# A nanobody against Gar1, substitution by substitution

The target is Gar1, a component of the H/ACA RNA-protein complex: MRRVGTVVRTAQGLAVLRADESDESHDTDDPDDRYRDEIGTPVLDDSLEEVGRVVDVFGPVDRPFLAVTPDDDVHLPSLVGGTLYAR

The starting nanobody, numbered sequentially rather than by an antibody scheme: QVQLVESGGGMVQPGGSLRLSCAASGFTFSKYNMHWVRRAPGKGPEWVSTITGDGGSAYYADSVKGRFTISRDNAKNTLYLQMNSLKPEDTALYYCAKIQFDFGYGFEAYYYWGQGTQVTVSS

Modelled complex:
């Protein structure tokens, strides 16, 4: 279980996360490769319930934003301020 | 400005195939990851697939993995979705999408998509 990022806002059916730094999860020094590998990754809330999936990466190379599309029945505004995780 | 125009939908029987196309204009196509998103009747948008801007990596929802193939032709500004082994649950309006980012006042991120192309799978 690893931290992916914190939901900073939602907009038009997406949760937008600010990516967290990881101290060990990336074996390369290429930041694009680190975060590109997150595309397609299911994400979980603090209760370990799957809430959505990472679908895009944008913004600054060293600490980007991630776009998360929610699973059905997820109430997007309730995610704001929370941390999302990946297995 | 930005335009995404989907085509190639239609009616097919279960087990059939369709190939969707999306013509893109108004932005530098090769700089953006591109997505297919679908909306089944009575449901919200469901992510289907993403391909990176350079076409080097492709990703799929579990429900379509092994049956659908996303591709792009950056010289033609065109995105594709090859759909094989179609099932009734694949019935939806399919959208070609980019994620639009606005970091100005009001900070926004959202899907920008076209009008969609209808895929109907029924026996």
């Amino acid at each position: 279980m690893r931290r992916v990022g914190t939901v900073v806002r939602t907009a038009q059916g997406l949760a937008v996360l600010r990516a967290d730094e990881s101290d060990e999860s990336h074996d390369t020094d290429d930041p694009d490769d680190r975060y590109r590998d997150e595309i397609g990754t299911p994400v979980l809330d603090d209760s370990l319930e799957e809430v959505g999936r990472v679908v895009d990466v944008f913004g600054p190379v060293d600490r980007p934003f991630l776009a998360v599309t929610p699973d059905d029945d997820v109430h997007l505004p309730s995610l704001v301020g929370g941390t999302l995780y990946a297995r | 400005q930005v335009q995404l125009v989907e085509s190639g939908g239609g009616m097919v029987q279960p087990g059939g195939s369709l190939r969707l196309s999306c013509a893109a204009s108004g932005f530098t196509f090769s700089k953006y990851n591109m997505h297919w998103v679908r909306r089944a009747p009575g449901k919200g948008p469901e992510w289907v697939s993403t391909i990176t801007g350079d076409g080097g990596s492709a990703y799929y929802a579990d429900s379509v993995k092994g049956r659908f193939t996303i591709s792009r032709d950056n010289a033609k500004n065109t995105l594709y979705l090859q759909m094989n082994s179609l099932k009734p649950e694949d019935t939806a309006l399919y959208y070609c999408a980019k994620i639009q980012f606005d970091f100005g006042y009001g900070f926004e991120a959202y899907y920008y998509w076209g009008q969609g192309t209808q895929v109907t799978v029924s026996s």

Every structure and binding outcome here comes from computation, and none from experiment.

## The CDR3 and CDR2 contacts

The first design makes F107Q in CDR3, where the phenylalanine lies against target R9, V16 and F65, with a backbone hydrogen bond to R9. The prediction is an improvement on the start, so this becomes the incumbent, the design that substitutions build on. Q107 keeps only the F65 contact, while binder F101 gains target V16 and F65, and binder I99 gains F58. Removing one ring may let another settle onto this hydrophobic patch.

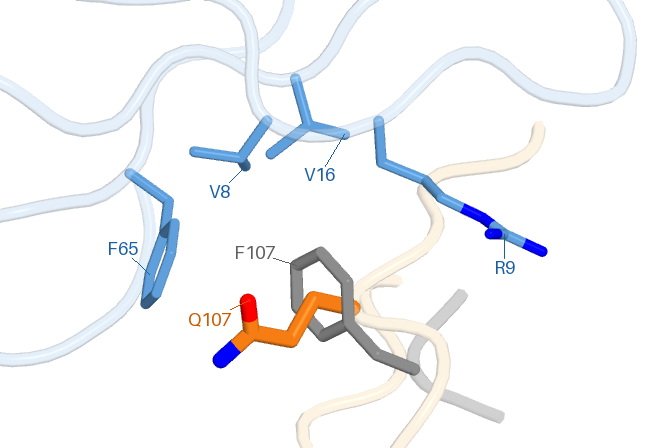
F107Q, with the old side chain gray, the new one orange, and target V8, R9, V16 and F65 blue. Only one of the repeated predictions is pictured each time, with dashes for its possible hydrogen bonds; some don't hold up in repeat predictions, and the text doesn't count them.

T52I changes a CDR2 threonine resting on target R36. With it applied, predicted binding stays about flat, and the incumbent stands. Isoleucine meets the same arginine, apparently adding little, and binder E108 loses its salt bridge to target R9.

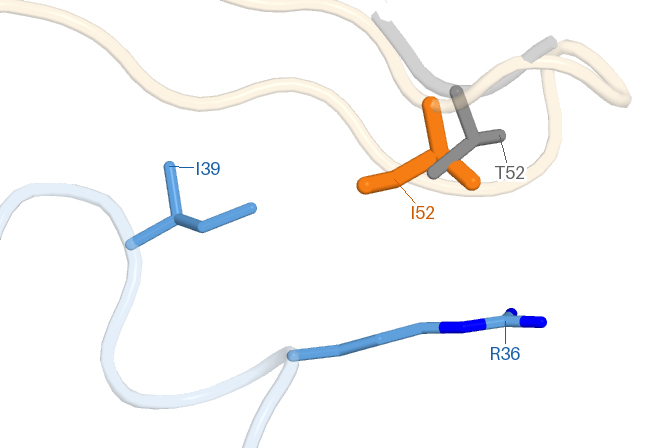
T52I beside target R36 and I39.

I99L/E108R/Y111H alters three CDR3 residues: I99 touches target L14 and F58, E108 touches A11 and pairs with R9, and Y111 leans on L14. Should the binder carry all three, its modelled affinity falls steeply. No reliable pose emerges. Arginine facing target R9 could be repulsive, but the effects cannot be separated.

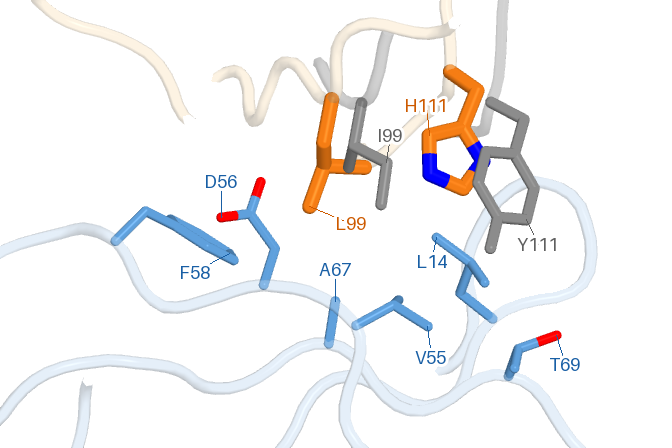
I99L and Y111H near target L14, D56 and F58.

F103D replaces a CDR3 ring lying over target F58 and G59. If it is made, the binder is expected to bind worse. Aspartate finds no lasting contact, and binder F101 loses target V16 and F65. The likely cost is uncovered hydrophobic surface, which gains elsewhere do not repay.

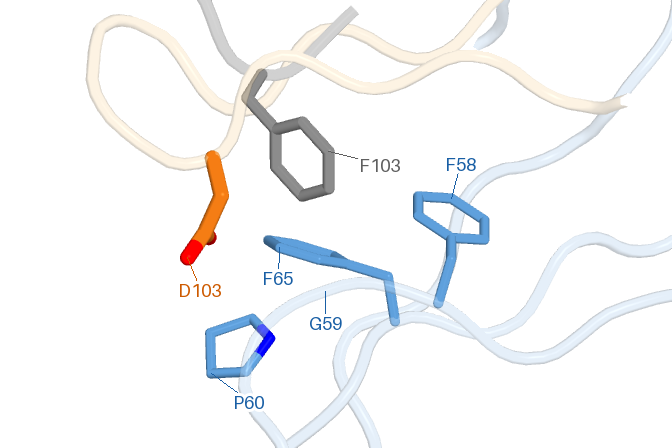
F103D near target F58, G59, P60 and F65.

Y111I exchanges the tyrosine on target L14 for a branched aliphatic residue. Should it be made, recognition is predicted to deteriorate. I111 keeps L14 and adds contact with target Q12, including a backbone hydrogen bond, but binder F101, F103 and Q107 each lose a contact. The local gain may come at the expense of the loop's overall seating.

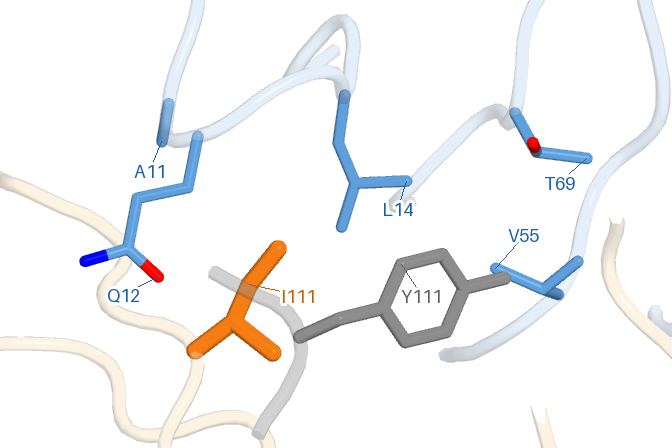
Y111I beside target A11, Q12 and L14.

## CDR1 at target D56, together with CDR3

N33A/Q107G removes a CDR1 asparagine that hydrogen-bonds to target D56 and the glutamine resting on target F65. The computed result is a large regression from the incumbent, with no convincing bound arrangement. Losing a polar contact while loosening CDR3 may be too much at once.

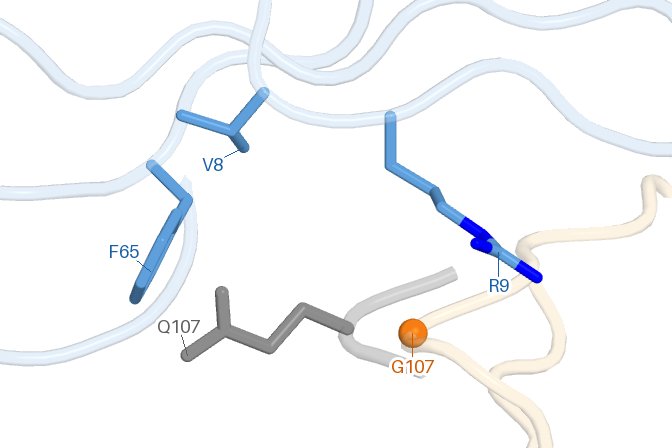
Q107G in an overlay with target V8, R9 and F65.

N33A/Q107P/A109G changes the same two residues, plus an alanine that grazes target A11, L14 and V16. With this set, predicted binding stays roughly level, and the incumbent remains. The new residues make only glancing contacts, but the binder shifts, bringing its H35 and T50 onto target V55 and framework P45 onto Q12. Binder N33 is thus dispensable in this setting, perhaps because proline restrains the loop where glycine does not.

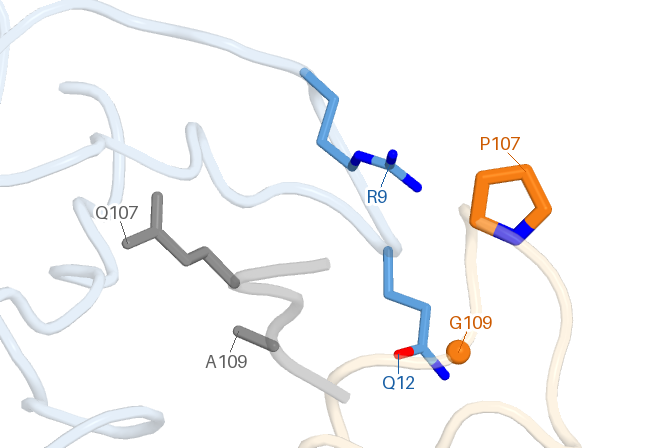
Q107P and A109G in an overlay with target R9 and Q12.

N33K/Y59Q/Q107L replaces the residues touching target D56, I39 and F65, respectively. In a binder carrying these, affinity is expected to drop sharply. The complex is too uncertain to read contacts from, so although lysine might seem a natural partner for target D56, nothing here shows that it helps.

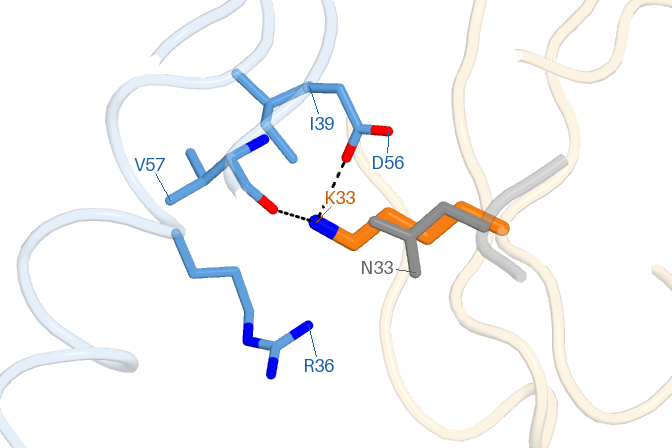
N33K near target R36, I39 and D56.

## CDR3 over target L14, F58 and R9

I99L/E108R changes the isoleucine on target L14 and F58 and the glutamate paired with R9. If both are made, the binder is predicted to bind far worse. It again lacks a dependable pose, so the earlier triple did not need Y111H to fail. Altered branching, reversed charge or both could be responsible.

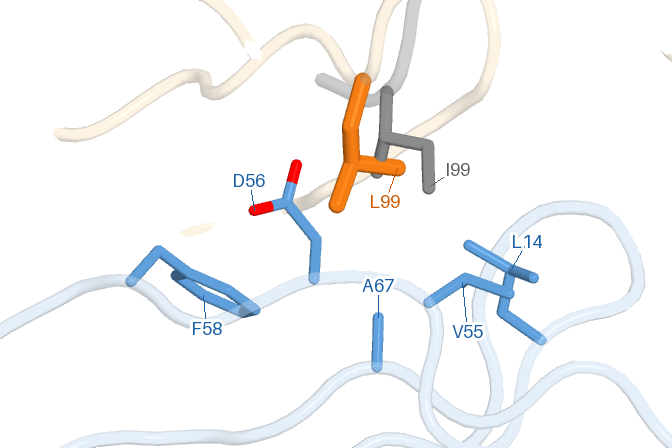
I99L among target L14, V55, D56, F58 and A67.

I99G alone strips away the side chain that meets target L14 and F58. Once it is made, modelled recognition deteriorates severely, and no clear binding mode remains. The isoleucine probably supplies hydrophobic bulk against the target's strands and steadies the base of CDR3.

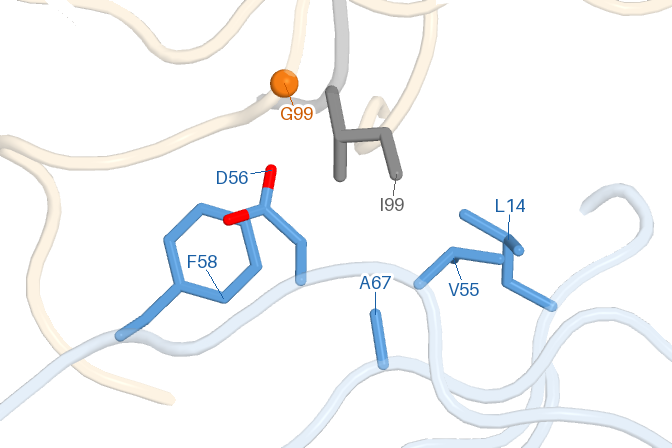
I99G in an overlay with target L14, D56 and F58.

I99M/E108M puts methionine at both the target L14/F58 contact and the R9 salt bridge. The prediction is a major step back from the incumbent, without a trustworthy pose. Hydrophobicity alone may not suffice at binder position 99, though the lost charge at 108 could equally explain it.

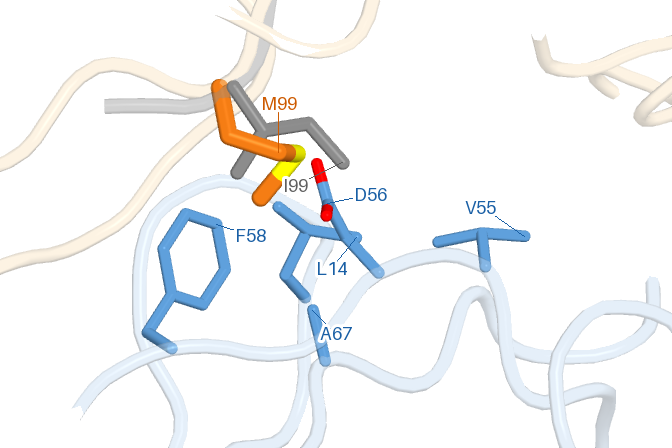
I99M in an overlay with target L14, F58 and A67.

Y59R/F101M/E108H changes the CDR2 tyrosine on target I39, the ring on V16, F58 and F65, and the glutamate at R9. If these are applied, computed binding goes down steeply. No pose is credible enough to show which substitution matters most.

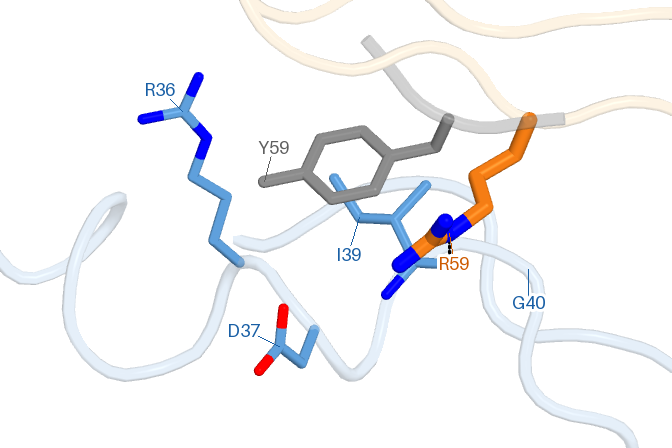
Y59R near target R36, D37, I39 and G40.

## Around target P60, F65 and R18

F103D/G106W replaces the ring on target F58 and G59 along with a glycine that only brushes R9. Should the binder carry both, its predicted affinity rises, and this design becomes the incumbent. D103 has no stable contact, but W106 spreads across target F58, G59, P60 and F65. Since F103D alone was unfavorable, the credit goes to tryptophan in this pairing, probably because its broad ring takes over and extends the vacated patch.

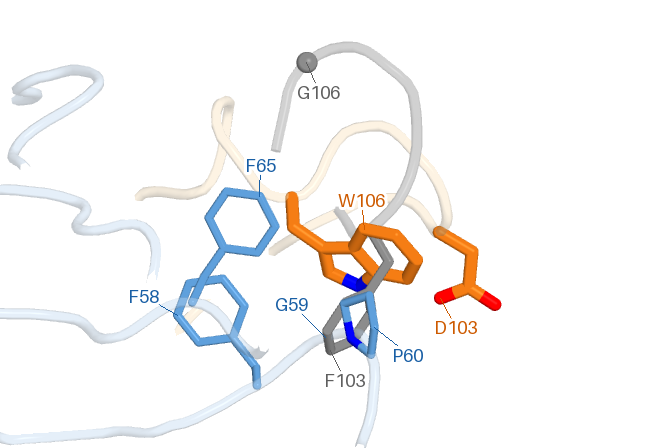
G106W and F103D in an overlay with target F58, G59, P60 and F65.

Y59F/Q107D/Y111M alters the tyrosine on target I39 and G40, the glutamine now skimming V8, R9, V16 and F65, and the tyrosine on G13 and L14. With these made, the binder is expected to bind much worse. F59 keeps only I39 and M111 only L14, while D107 meets F65 and makes a backbone hydrogen bond to R9. Binder D62 also loses its salt bridge to target R53. Several small losses may be adding up.

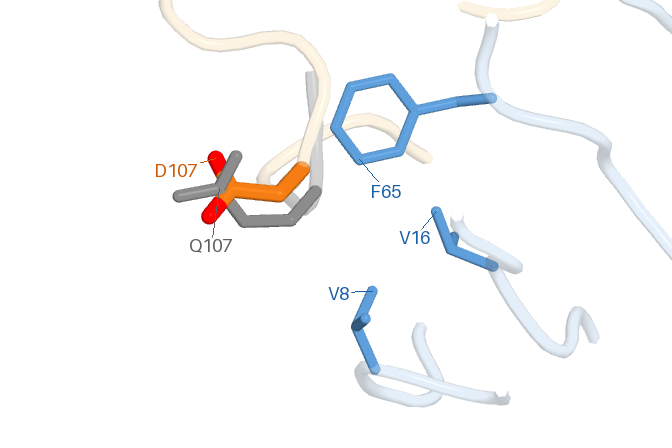
Q107D beside target V8, V16 and F65.

N33M/Y110A/Y111F changes the hydrogen-bond partner of target D56, a tyrosine lightly touching A11 and L14, and the tyrosine on G13 and L14. Should these be made, recognition is predicted to deteriorate badly. The binder has no well-defined placement, so contacts cannot explain the loss.

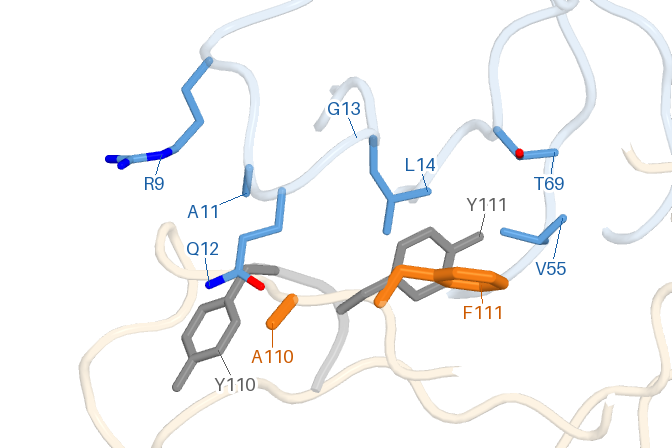
Y111F and Y110A near target A11, Q12, G13 and L14.

T50V/F101V/Q107E changes a CDR2 threonine grazing target I39 and V55, the ring on F58, and the glutamine loosely set against V8, R9, V16 and F65. The modelled result improves on the incumbent, and all three are carried forward. The valines keep their predecessors' contacts. E107 lies against target V8 and F65, with a backbone hydrogen bond to R9 and a salt bridge to R18, and binder D54 gains a salt bridge to target R36. Charge pairing is a plausible reason, though this design does not isolate it.

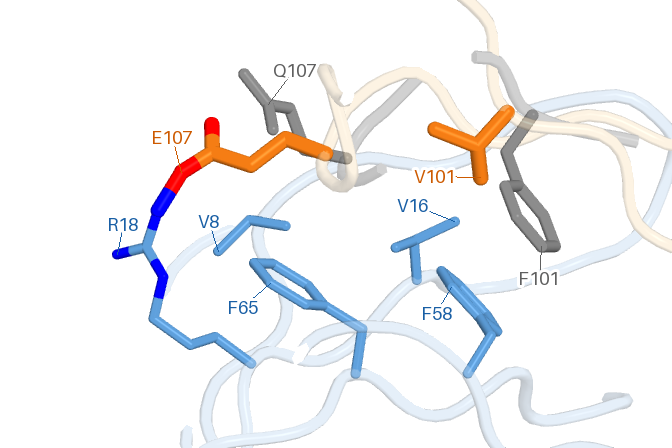
Q107E and F101V with target V8, V16, R18, F58 and F65.

E107G removes the side chain that reaches target V8, F65 and R18. If it is applied, predicted binding goes down. Only the backbone hydrogen bond to R9 survives at this position, and other contacts are unchanged, which suggests that the glutamate side chain itself contributes.

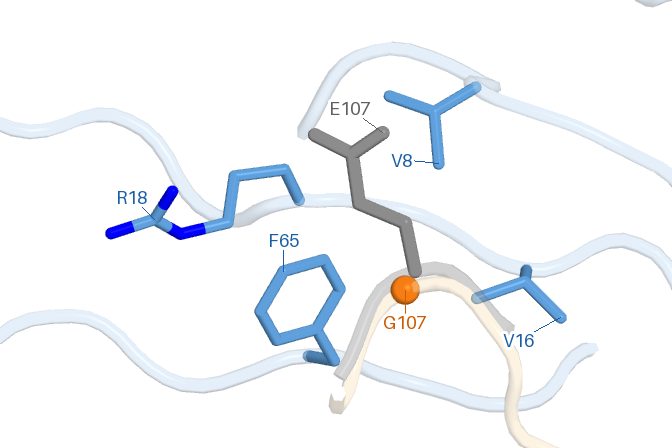
E107G near target V8, V16, R18 and F65.

V101F/E107P/E108D replaces the valine on target F58, the glutamate paired with R18, and its neighbor, which has a backbone hydrogen bond to R9. With the binder carrying these, computed affinity falls a long way. F101 touches target F58 and G59, P107 keeps only F65, and D108 scarcely reaches R9. Binder W106 loses target G59, P60 and F65, perhaps displaced by the restored ring or a reshaped backbone.

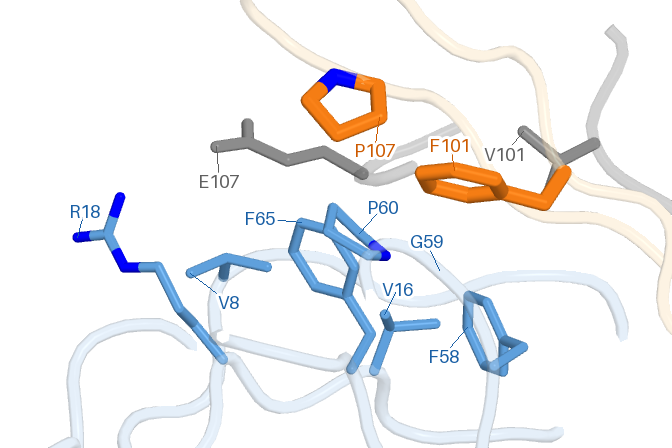
E107P and V101F with target R18, F58, G59, P60 and F65.

N33D/E107D puts a charge on the partner of target D56 and shortens the glutamate that reaches V8, F65 and R18. If both are made, the binder is predicted to bind far worse. D33 pairs with target R36 but sits close to the like-charged D56, and binder D54 loses its own bridge to R36. D107 retains target R9 and F65 but loses V8 and R18. Repulsion and insufficient reach probably both play a part.

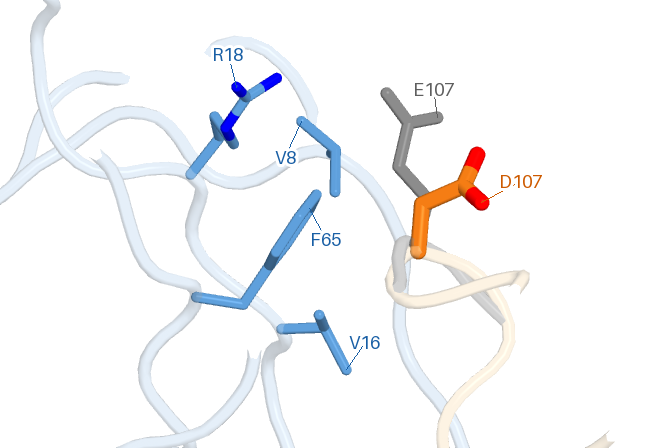
E107D near target V8, V16, R18 and F65.

## The whole interface

The best design carries T50V/F101V/F103D/G106W/F107E and is predicted to bind far better than the start: QVQLVESGGGMVQPGGSLRLSCAASGFTFSKYNMHWVRRAPGKGPEWVSVITGDGGSAYYADSVKGRFTISRDNAKNTLYLQMNSLKPEDTALYYCAKIQVDDGYWEEAYYYWGQGTQVTVSS

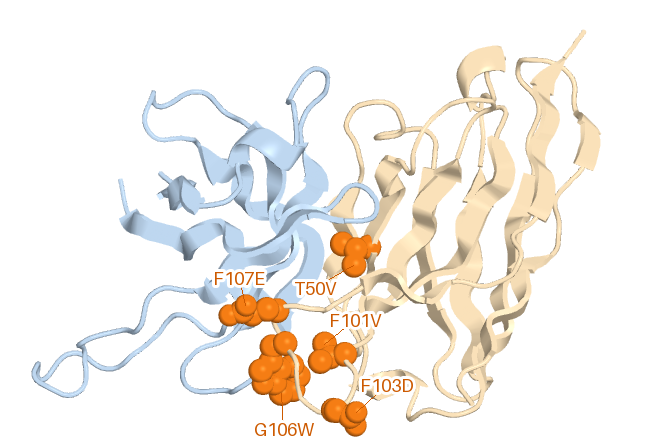
The final complex, with the target pale blue, the binder pale orange, and side chains that differ from the start as orange spheres.

The predictions favor a CDR3 that covers Gar1's hydrophobic surface around F58, P60 and F65. That means isoleucine at binder position 99 and a large aromatic over the F58–G59 patch, best supplied here by W106 alongside D103. At 107 they favor glutamate, long enough to lie along target V8 and F65 and still reach R18, and at 111 tyrosine against target L14.

Around these, binder N33 and H35 hydrogen-bond to target D56, framework W47 covers V55 and T69, Y59 rests on I39, and D54 pairs with R36. Binder E108 and Y59 look worth keeping, though neither is ever changed alone.

The predictions argue against glycine at binder 99 or 107, isoleucine at 111, and removing the ring at 103 without a replacement. Less certainly, because the evidence comes from combined substitutions, they disfavor a shorter acid at 107 and like charges facing target D56 or R9.